# A nanobody against the proline-bearing loops of a NUDIX hydrolase

A proline, followed directly by an arginine, marks a loop on this bacterial NUDIX hydrolase. With neighboring aromatic residues, it forms the site our nanobody faces. All structures and binding effects here are computed, not measured.

Target: MHAQPKLTVDAVVFDGEDRLLLIKRKSAPFKGYYALPGGFVEVGETVEQAACRELMEETGVTAKKPQLVGIYSAPGRDPRGHVVSIAFLMELTKATAKAGDDAAAAEFVTDWRSKQLAFDHNKIVSDAVALRRERRK

Starting nanobody: QVQLVESGGGLVQPRGSLRLSCAASGFTVSLALMSWYRQAPGKEREMVSTIGGVEAFINYSDSVKGRFTISRDNAKNTVYLHMNSLKPEDTAVYYCNAFYQFREPWGQGTQVTVSS

In silico complex, binder last:
């Protein structure tokens, strides 16, 4: 039997006020840390579909136009096991900007630059910011 | 069988230094989230420092920032806590903790006493 890495996605979503959508983890690992919304890819969906689905499930937020930020595959980036994550920068759909009230600890965070995020998510956000700046030019 | 064994505790004078070690067996520390906690008499156990995988996730509690340094030696499968500028309030039992594949083993602890 061959053990295989698992596949997850992570979503980077900014609102119109340069706030970053984050969740607060309720369970180990990284309990109490902010993290990007995300989760495991399901059989039968694309990674883009998974990003949209996980975003809605975890935050109640809808976003579109997933753009690849990168693939984060270092062994040990996730202490739950060997997990590869594919990260997307996504555009907020305005109808769900207030979904943080009904989502499990989701919020648009103003001071996200000063937060130590779970896993390797600070690196993902840094890369997404660089991508975002290129698009704005 | 997963095991964490702390060592390096002892009695030290204020402003002194000490290095704690946490030797792990049964799993690879570079694939885990490794933490030091401490518990002073009459207080709740609190996080001191955490080090994660290859992305160099490192965090410190506010009370130890600038004085303590966590590091990892993957070849020895060991995590260290370098404690400098020690204060009497650092007196506690220091515990090593890991999160690895949904298991969360703890060491038995090592006593650090800073004389007042």
């Amino acid at each position: 039997m061959h053990a295989q890495p698992k596949l997850t996605v992570d979503a980077v979503v900014f609102d119109g006020e340069d706030r970053l959508l984050l969740i607060k983890r309720k369970s180990a690992p990284f309990k109490g840390y902010y993290a990007l919304p995300g989760g495991f890819v399901e059989v039968g969906e694309t990674v883009e579909q998974a990003a949209c689905r996980e975003l809605m499930e975890e935050t109640g937020v809808t976003a579109k136009k997933p753009q690849l930020v990168g693939i984060y595959s270092a062994p040990g980036r996730d202490p739950r096991g060997h997990v590869v994550s594919i990260a997307f920068l996504m555009e907020l759909t305005k109808a769900t900007a207030k979904a943080g009230d009904d989502a499990a600890a989701a919020e648009f965070v103003t001071d996200w630059r000063s937060k130590q995020l779970a896993f390797d998510h600070n690196k993902i956000v840094s890369d997404a910011v660089a991508l975002r700046r290129e698009r704005r030019k | 069988q997963v095991q964490l064994v702390e060592s390096g505790g002892g009695l030290v004078q204020p402003r002194g230094s000490l290095r704690l070690s946490c030797a792990a067996s049964g799993f690879t520390v570079s694939l885990a989230l490794m933490s030091w906690y401490r518990q002073a008499p009459g207080k709740e156990r609190e996080m001191v420092s955490t080090i994660g995988g290859v992305e160099a996730f490192i965090n410190y509690s506010d009370s130890v920032k600038g004085r303590f340094t966590i590091s990892r030696d993957n070849a020895k499968n060991t995590v260290y806590l370098h404690m400098n500028s020690l204060k009497p309030e650092d007196t506690a039992v220091y515990y090593c903790n890991a999160f690895y594949q949904f298991r969360e083993p703890w060491g038995q602890g090592t006593q650090v006493t800073v004389s007042s």

Numbering is sequential along each chain. Mutations are always in the nanobody, and each variant is compared with its parent, the best design so far.

## The three binding loops

Problem: In CDR3, Q101 makes a backbone-to-backbone hydrogen bond with target P79, and E104 grazes target A28. What do Q101V and E104F do?

Solution: The variant ranks far worse, with no reliable pose. Branched valine may distort the bonded backbone, though either mutation could be responsible.

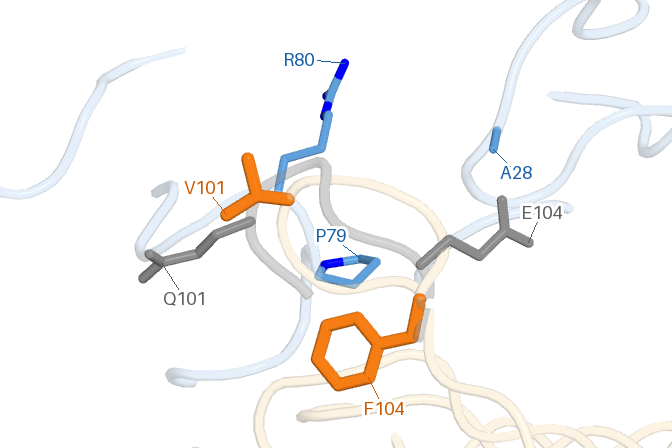
Q101V and E104F, laid onto the parent's pose near A28, P79 and R80, with old side chains gray, new ones orange and target residues blue. Here and below, any dashes link polar atoms that lie close in one sampled model; only those that persist from model to model count as bonds in the text.

Problem: In CDR2, E55 has no steady contact, while F57 rests against target F30, Y33, Q116 and L117. How do E55W and F57W fare?

Solution: The calculation strongly disfavors them and yields no trustworthy complex. Two tryptophans may be too bulky here.

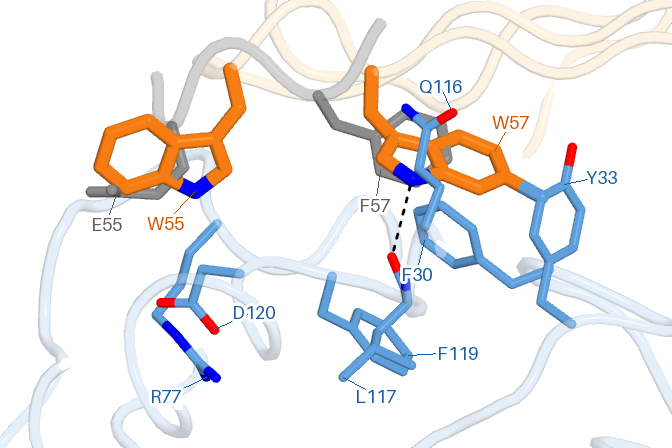
F57W and E55W near target F30, Y33, Q116 and F119.

Problem: L31 in CDR1 lies against target P75. What if L31Y accompanies F57M, which replaces the ring beside target F30 and Y33?

Solution: Binding is predicted to weaken greatly, and the pose becomes uncertain. Methionine may miss the ring's flat packing, or tyrosine may crowd the proline.

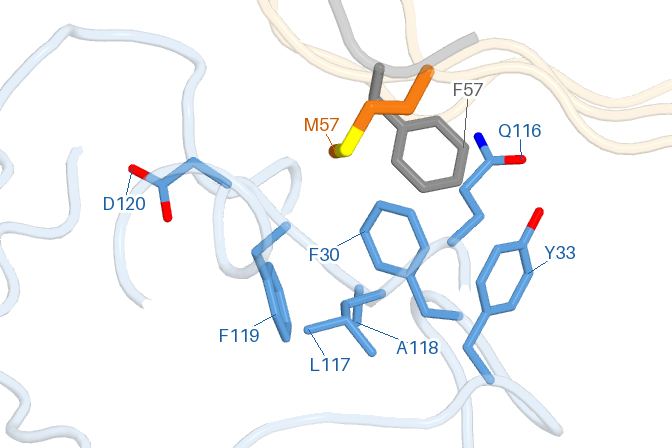
F57M near target F30, Y33, Q116 and L117.

Problem: N59 in CDR2 hydrogen-bonds to target Y33 and packs against it. What comes of N59S together with L31N, beside target P75?

Solution: This variant is inferior by the score. S59 keeps both interactions, but N31 only skims target P75, G76, D78 and P79. Lost hydrophobic packing is the likelier cause.

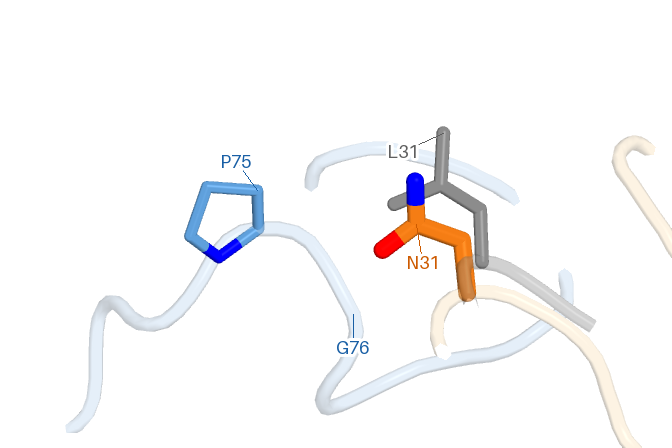
L31N beside target P75 and G76.

Problem: S30 in CDR1 and G53 in CDR2 both brush target G76. Is there room for S30R and G53R?

Solution: The pair is computed to be highly unfavorable, with no dependable pose. Long cationic side chains may suit neither the space nor a loop already bearing target R77 and R80.

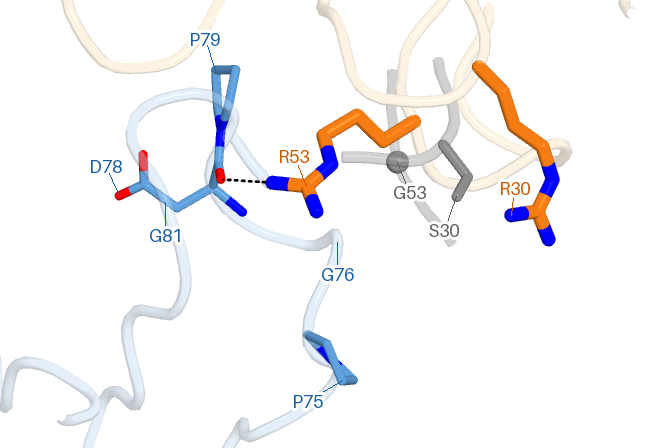
G53R and S30R near target P75, G76, D78 and P79.

## Polar positions in CDR2 and aromatics in CDR3

Problem: E55 makes no lasting target contact. Does shortening it through E55D matter?

Solution: It ranks better and becomes the parent. D55 has no steady partner either, so the contacts leave the gain unexplained.

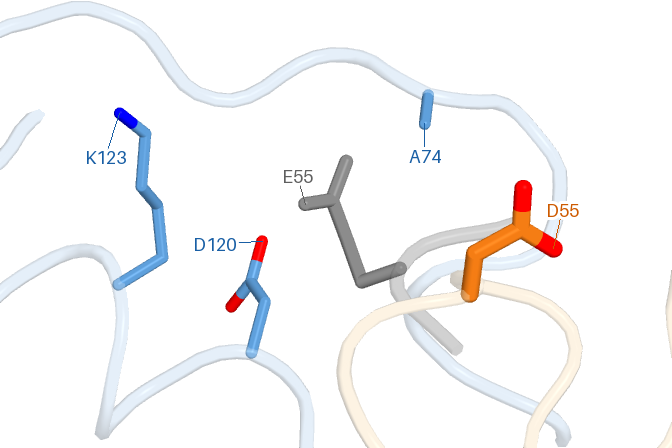
E55D with target A74, D120 and K123.

Problem: N59 hydrogen-bonds to target Y33 and now packs against both Y33 and Q116. What does N59V do?

Solution: It is far inferior by the score, with no convincing pose. Unlike asparagine or serine, valine has no side-chain group for hydrogen bonding, which probably matters beside the tyrosine hydroxyl.

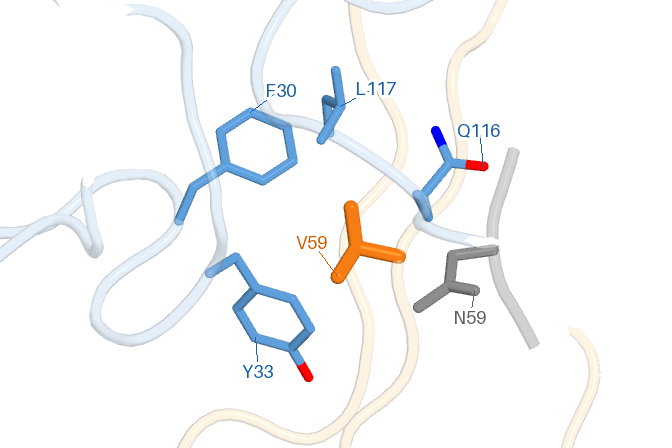
N59V near target F30, Y33 and Q116.

Problem: In CDR3, F99 contacts target A28, P29, P79 and R80, while F102 leans on R80. What changes with F99Y and F102Y?

Solution: The calculation favors the pair, and both carry forward. The rings keep their partners. Hydroxyls may suit this partly polar edge by the arginine, though no new hydrogen bond appears and neither mutation is tested alone.

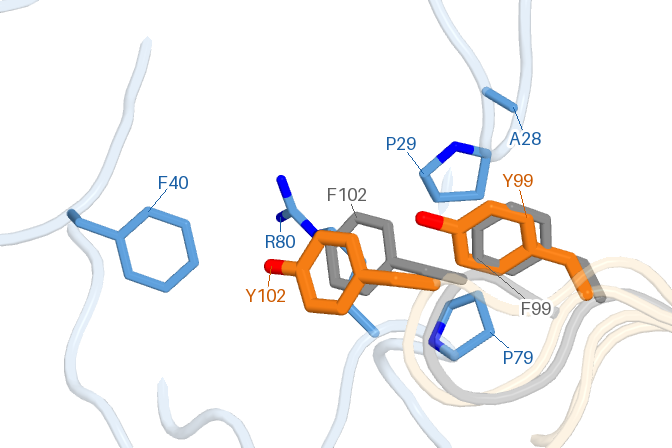
F99Y and F102Y with target A28, P29, P79 and R80.

## CDR2 along the target loops

Problem: G52 has no side chain and no steady contact. What does G52L bring?

Solution: The rank is essentially unchanged, so the parent stays. L52 reaches target F30 and P79, but binder V54 loses target R77. The gain and loss may cancel.

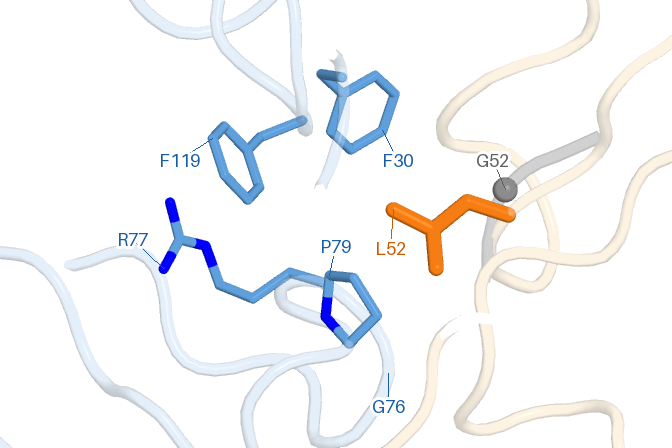
G52L near target F30, R77 and P79.

Problem: A56 also lacks a regular partner. How does A56I compare?

Solution: It is computed to be about neutral and is not kept. I56 meets target D120 and K123, and binder F57 adds target L117 and A118. Hydrophobic packing against charged residues may be worth little.

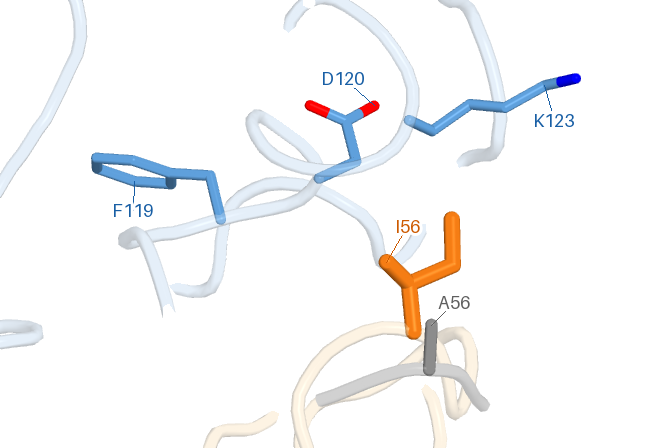
A56I beside target F119, D120 and K123.

Problem: G53 grazes target G76, and N59 bonds to target Y33. What happens with G53R plus N59S?

Solution: Predicted binding weakens sharply. S59 holds its bond. R53 packs against target G76 and P79 and hydrogen-bonds to the D78 backbone, but binder L31 loses target P75. The arginine may wedge the loops apart.

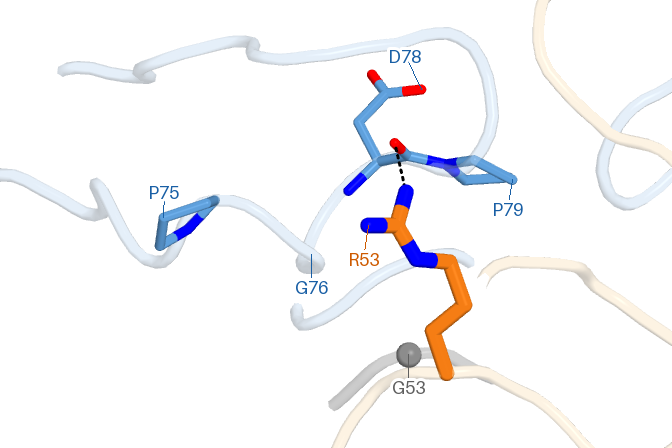
G53R against target G76, D78 and P79.

Problem: A32 in CDR1 lightly touches target P79, as G53 does target G76. What about A32W with G53L?

Solution: The variant ranks much worse. W32 finds no steady partner. L53 contacts target G76 and P79, while binder L31 and V54 lose target P75 and R77, respectively. Every large residue tried at 53 accompanies a steep drop, suggesting that glycine belongs there, although each comes with another mutation.

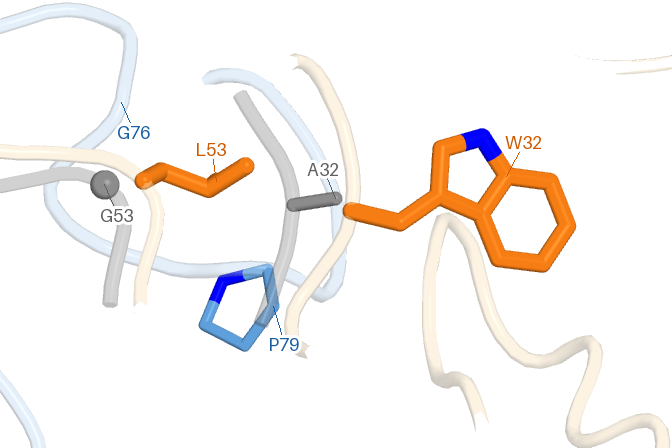
G53L and A32W near target G76 and P79.

Problem: I58 only brushes target Q116, and G52 has no steady partner. How does G52L fare alongside I58L?

Solution: This combination is superior by the score and becomes the parent. L52 packs against target F30, R77 and P79. Binder A56 gains target D120, and F57 gains L117 and A118, while binder V54 and N59 lose their packing on target R77 and Y33. Since G52L alone is neutral, I58L appears to make the difference. L58 still hardly meets Q116, so it may act by reshaping CDR2.

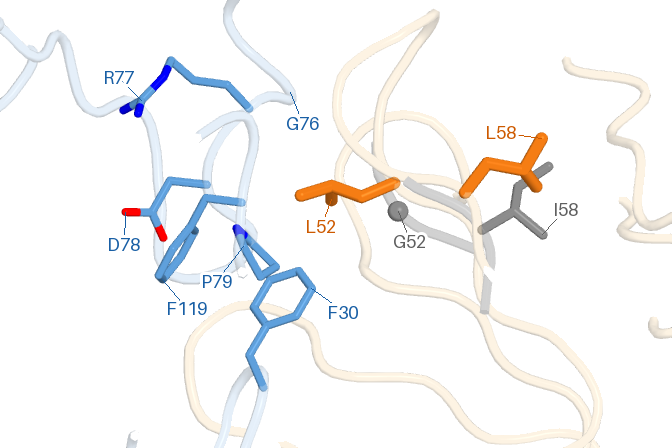
G52L and I58L, with target F30, R77 and P79.

## Around target F30 and P79

Problem: In CDR1, L31 covers target P75, and L33 sits against target F30 and P79. What follows from L31F and L33F?

Solution: The calculation heavily disfavors them. Both rings keep those partners, and binder F31 adds target G76. The contacts do not explain the drop, though rigid rings may fit less well than leucines.

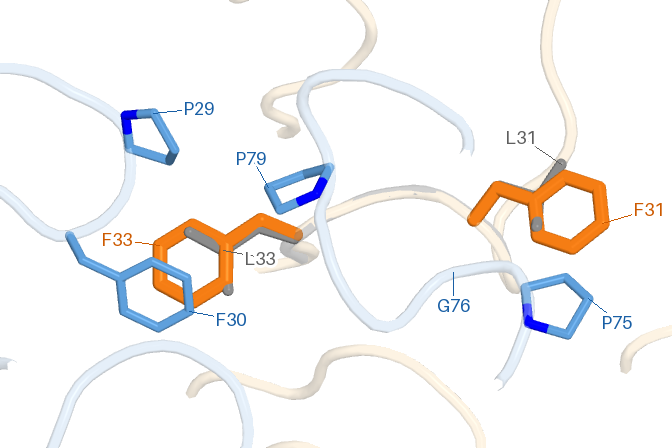
L31F and L33F near target F30, P75 and P79.

Problem: Q101 bonds through its backbone to target P79, and Y102 lies on target R80. What do Q101L and Y102G do?

Solution: They are computed to be very unfavorable, and no credible pose emerges. Glycine removes the ring and may loosen CDR3. Both hydrophobic replacements of Q101 also fare badly, but neither is tested alone.

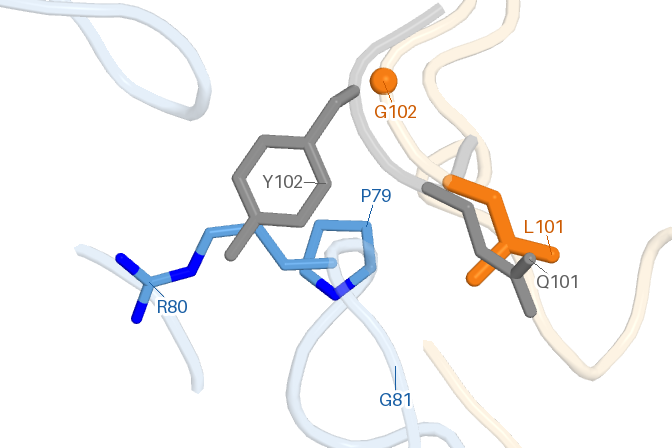
Q101L and Y102G beside target P79 and R80.

Problem: L52 touches target F30, R77 and P79, while N59 bonds to target Y33 and packs on Q116. What is the effect of L52I with N59S?

Solution: They are predicted to strengthen binding, and both are kept. I52 retains F30 and P79 but releases R77. S59 keeps the asparagine's contacts and restores packing on Y33. Binder V54 gains packing and a backbone-to-backbone hydrogen bond with target P75. Binder F57 leaves target F30 and Y33 for D120, which binder A56 gives up. CDR2 seems to settle differently, but neither mutation can take sole credit.

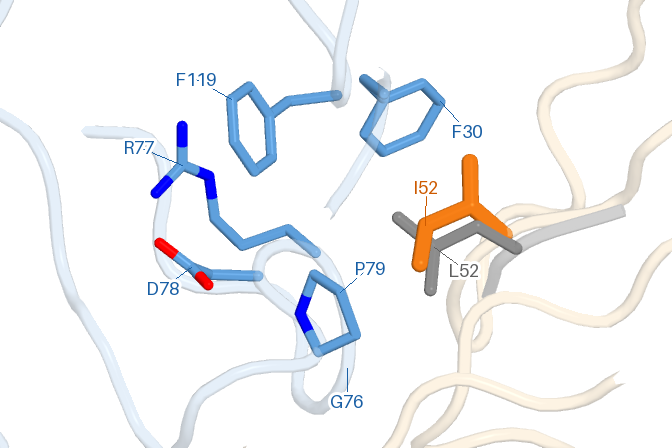
L52I near target F30, R77 and P79.

## What this target wants

The best design carries G52I, E55D, I58L, N59S, F99Y and F102Y. It ranks far better than the start, with a confidently predicted interface.

Best design: QVQLVESGGGLVQPRGSLRLSCAASGFTVSLALMSWYRQAPGKEREMVSTIIGVDAFLSYSDSVKGRFTISRDNAKNTVYLHMNSLKPEDTAVYYCNAYYQYREPWGQGTQVTVSS

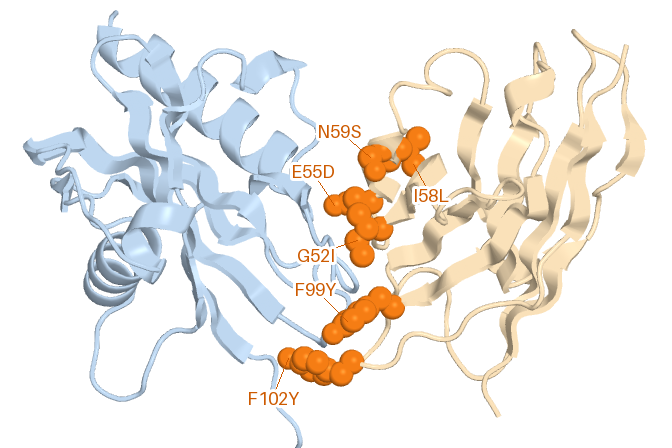
The whole complex, with the target pale blue, the nanobody pale orange and side chains that differ from the start as orange spheres.

The predictions favor aliphatic side chains against the target's rings: binder L31 on P75, and binder L33 and I52 on F30 and P79. In CDR3 they favor Y99 across target A28, P29, P79 and R80, with Y102 also on R80. Position 59 needs a small hydrogen-bonding side chain for target Y33. Binder F57 stays, now against target D120 and K123, and D55 and L58 seem to help indirectly.

Preserve the backbone hydrogen bonds from binder V54, Y60 and Q101 to target P75, Q116 and P79, respectively. The calculation disfavors valine at 59. With less certainty, because the mutations come in pairs, it also warns against bulk at 53, rings at 31 and 33, and replacing F57, Q101 or the ring at 102. Extra contacts alone do not ensure stronger predicted binding.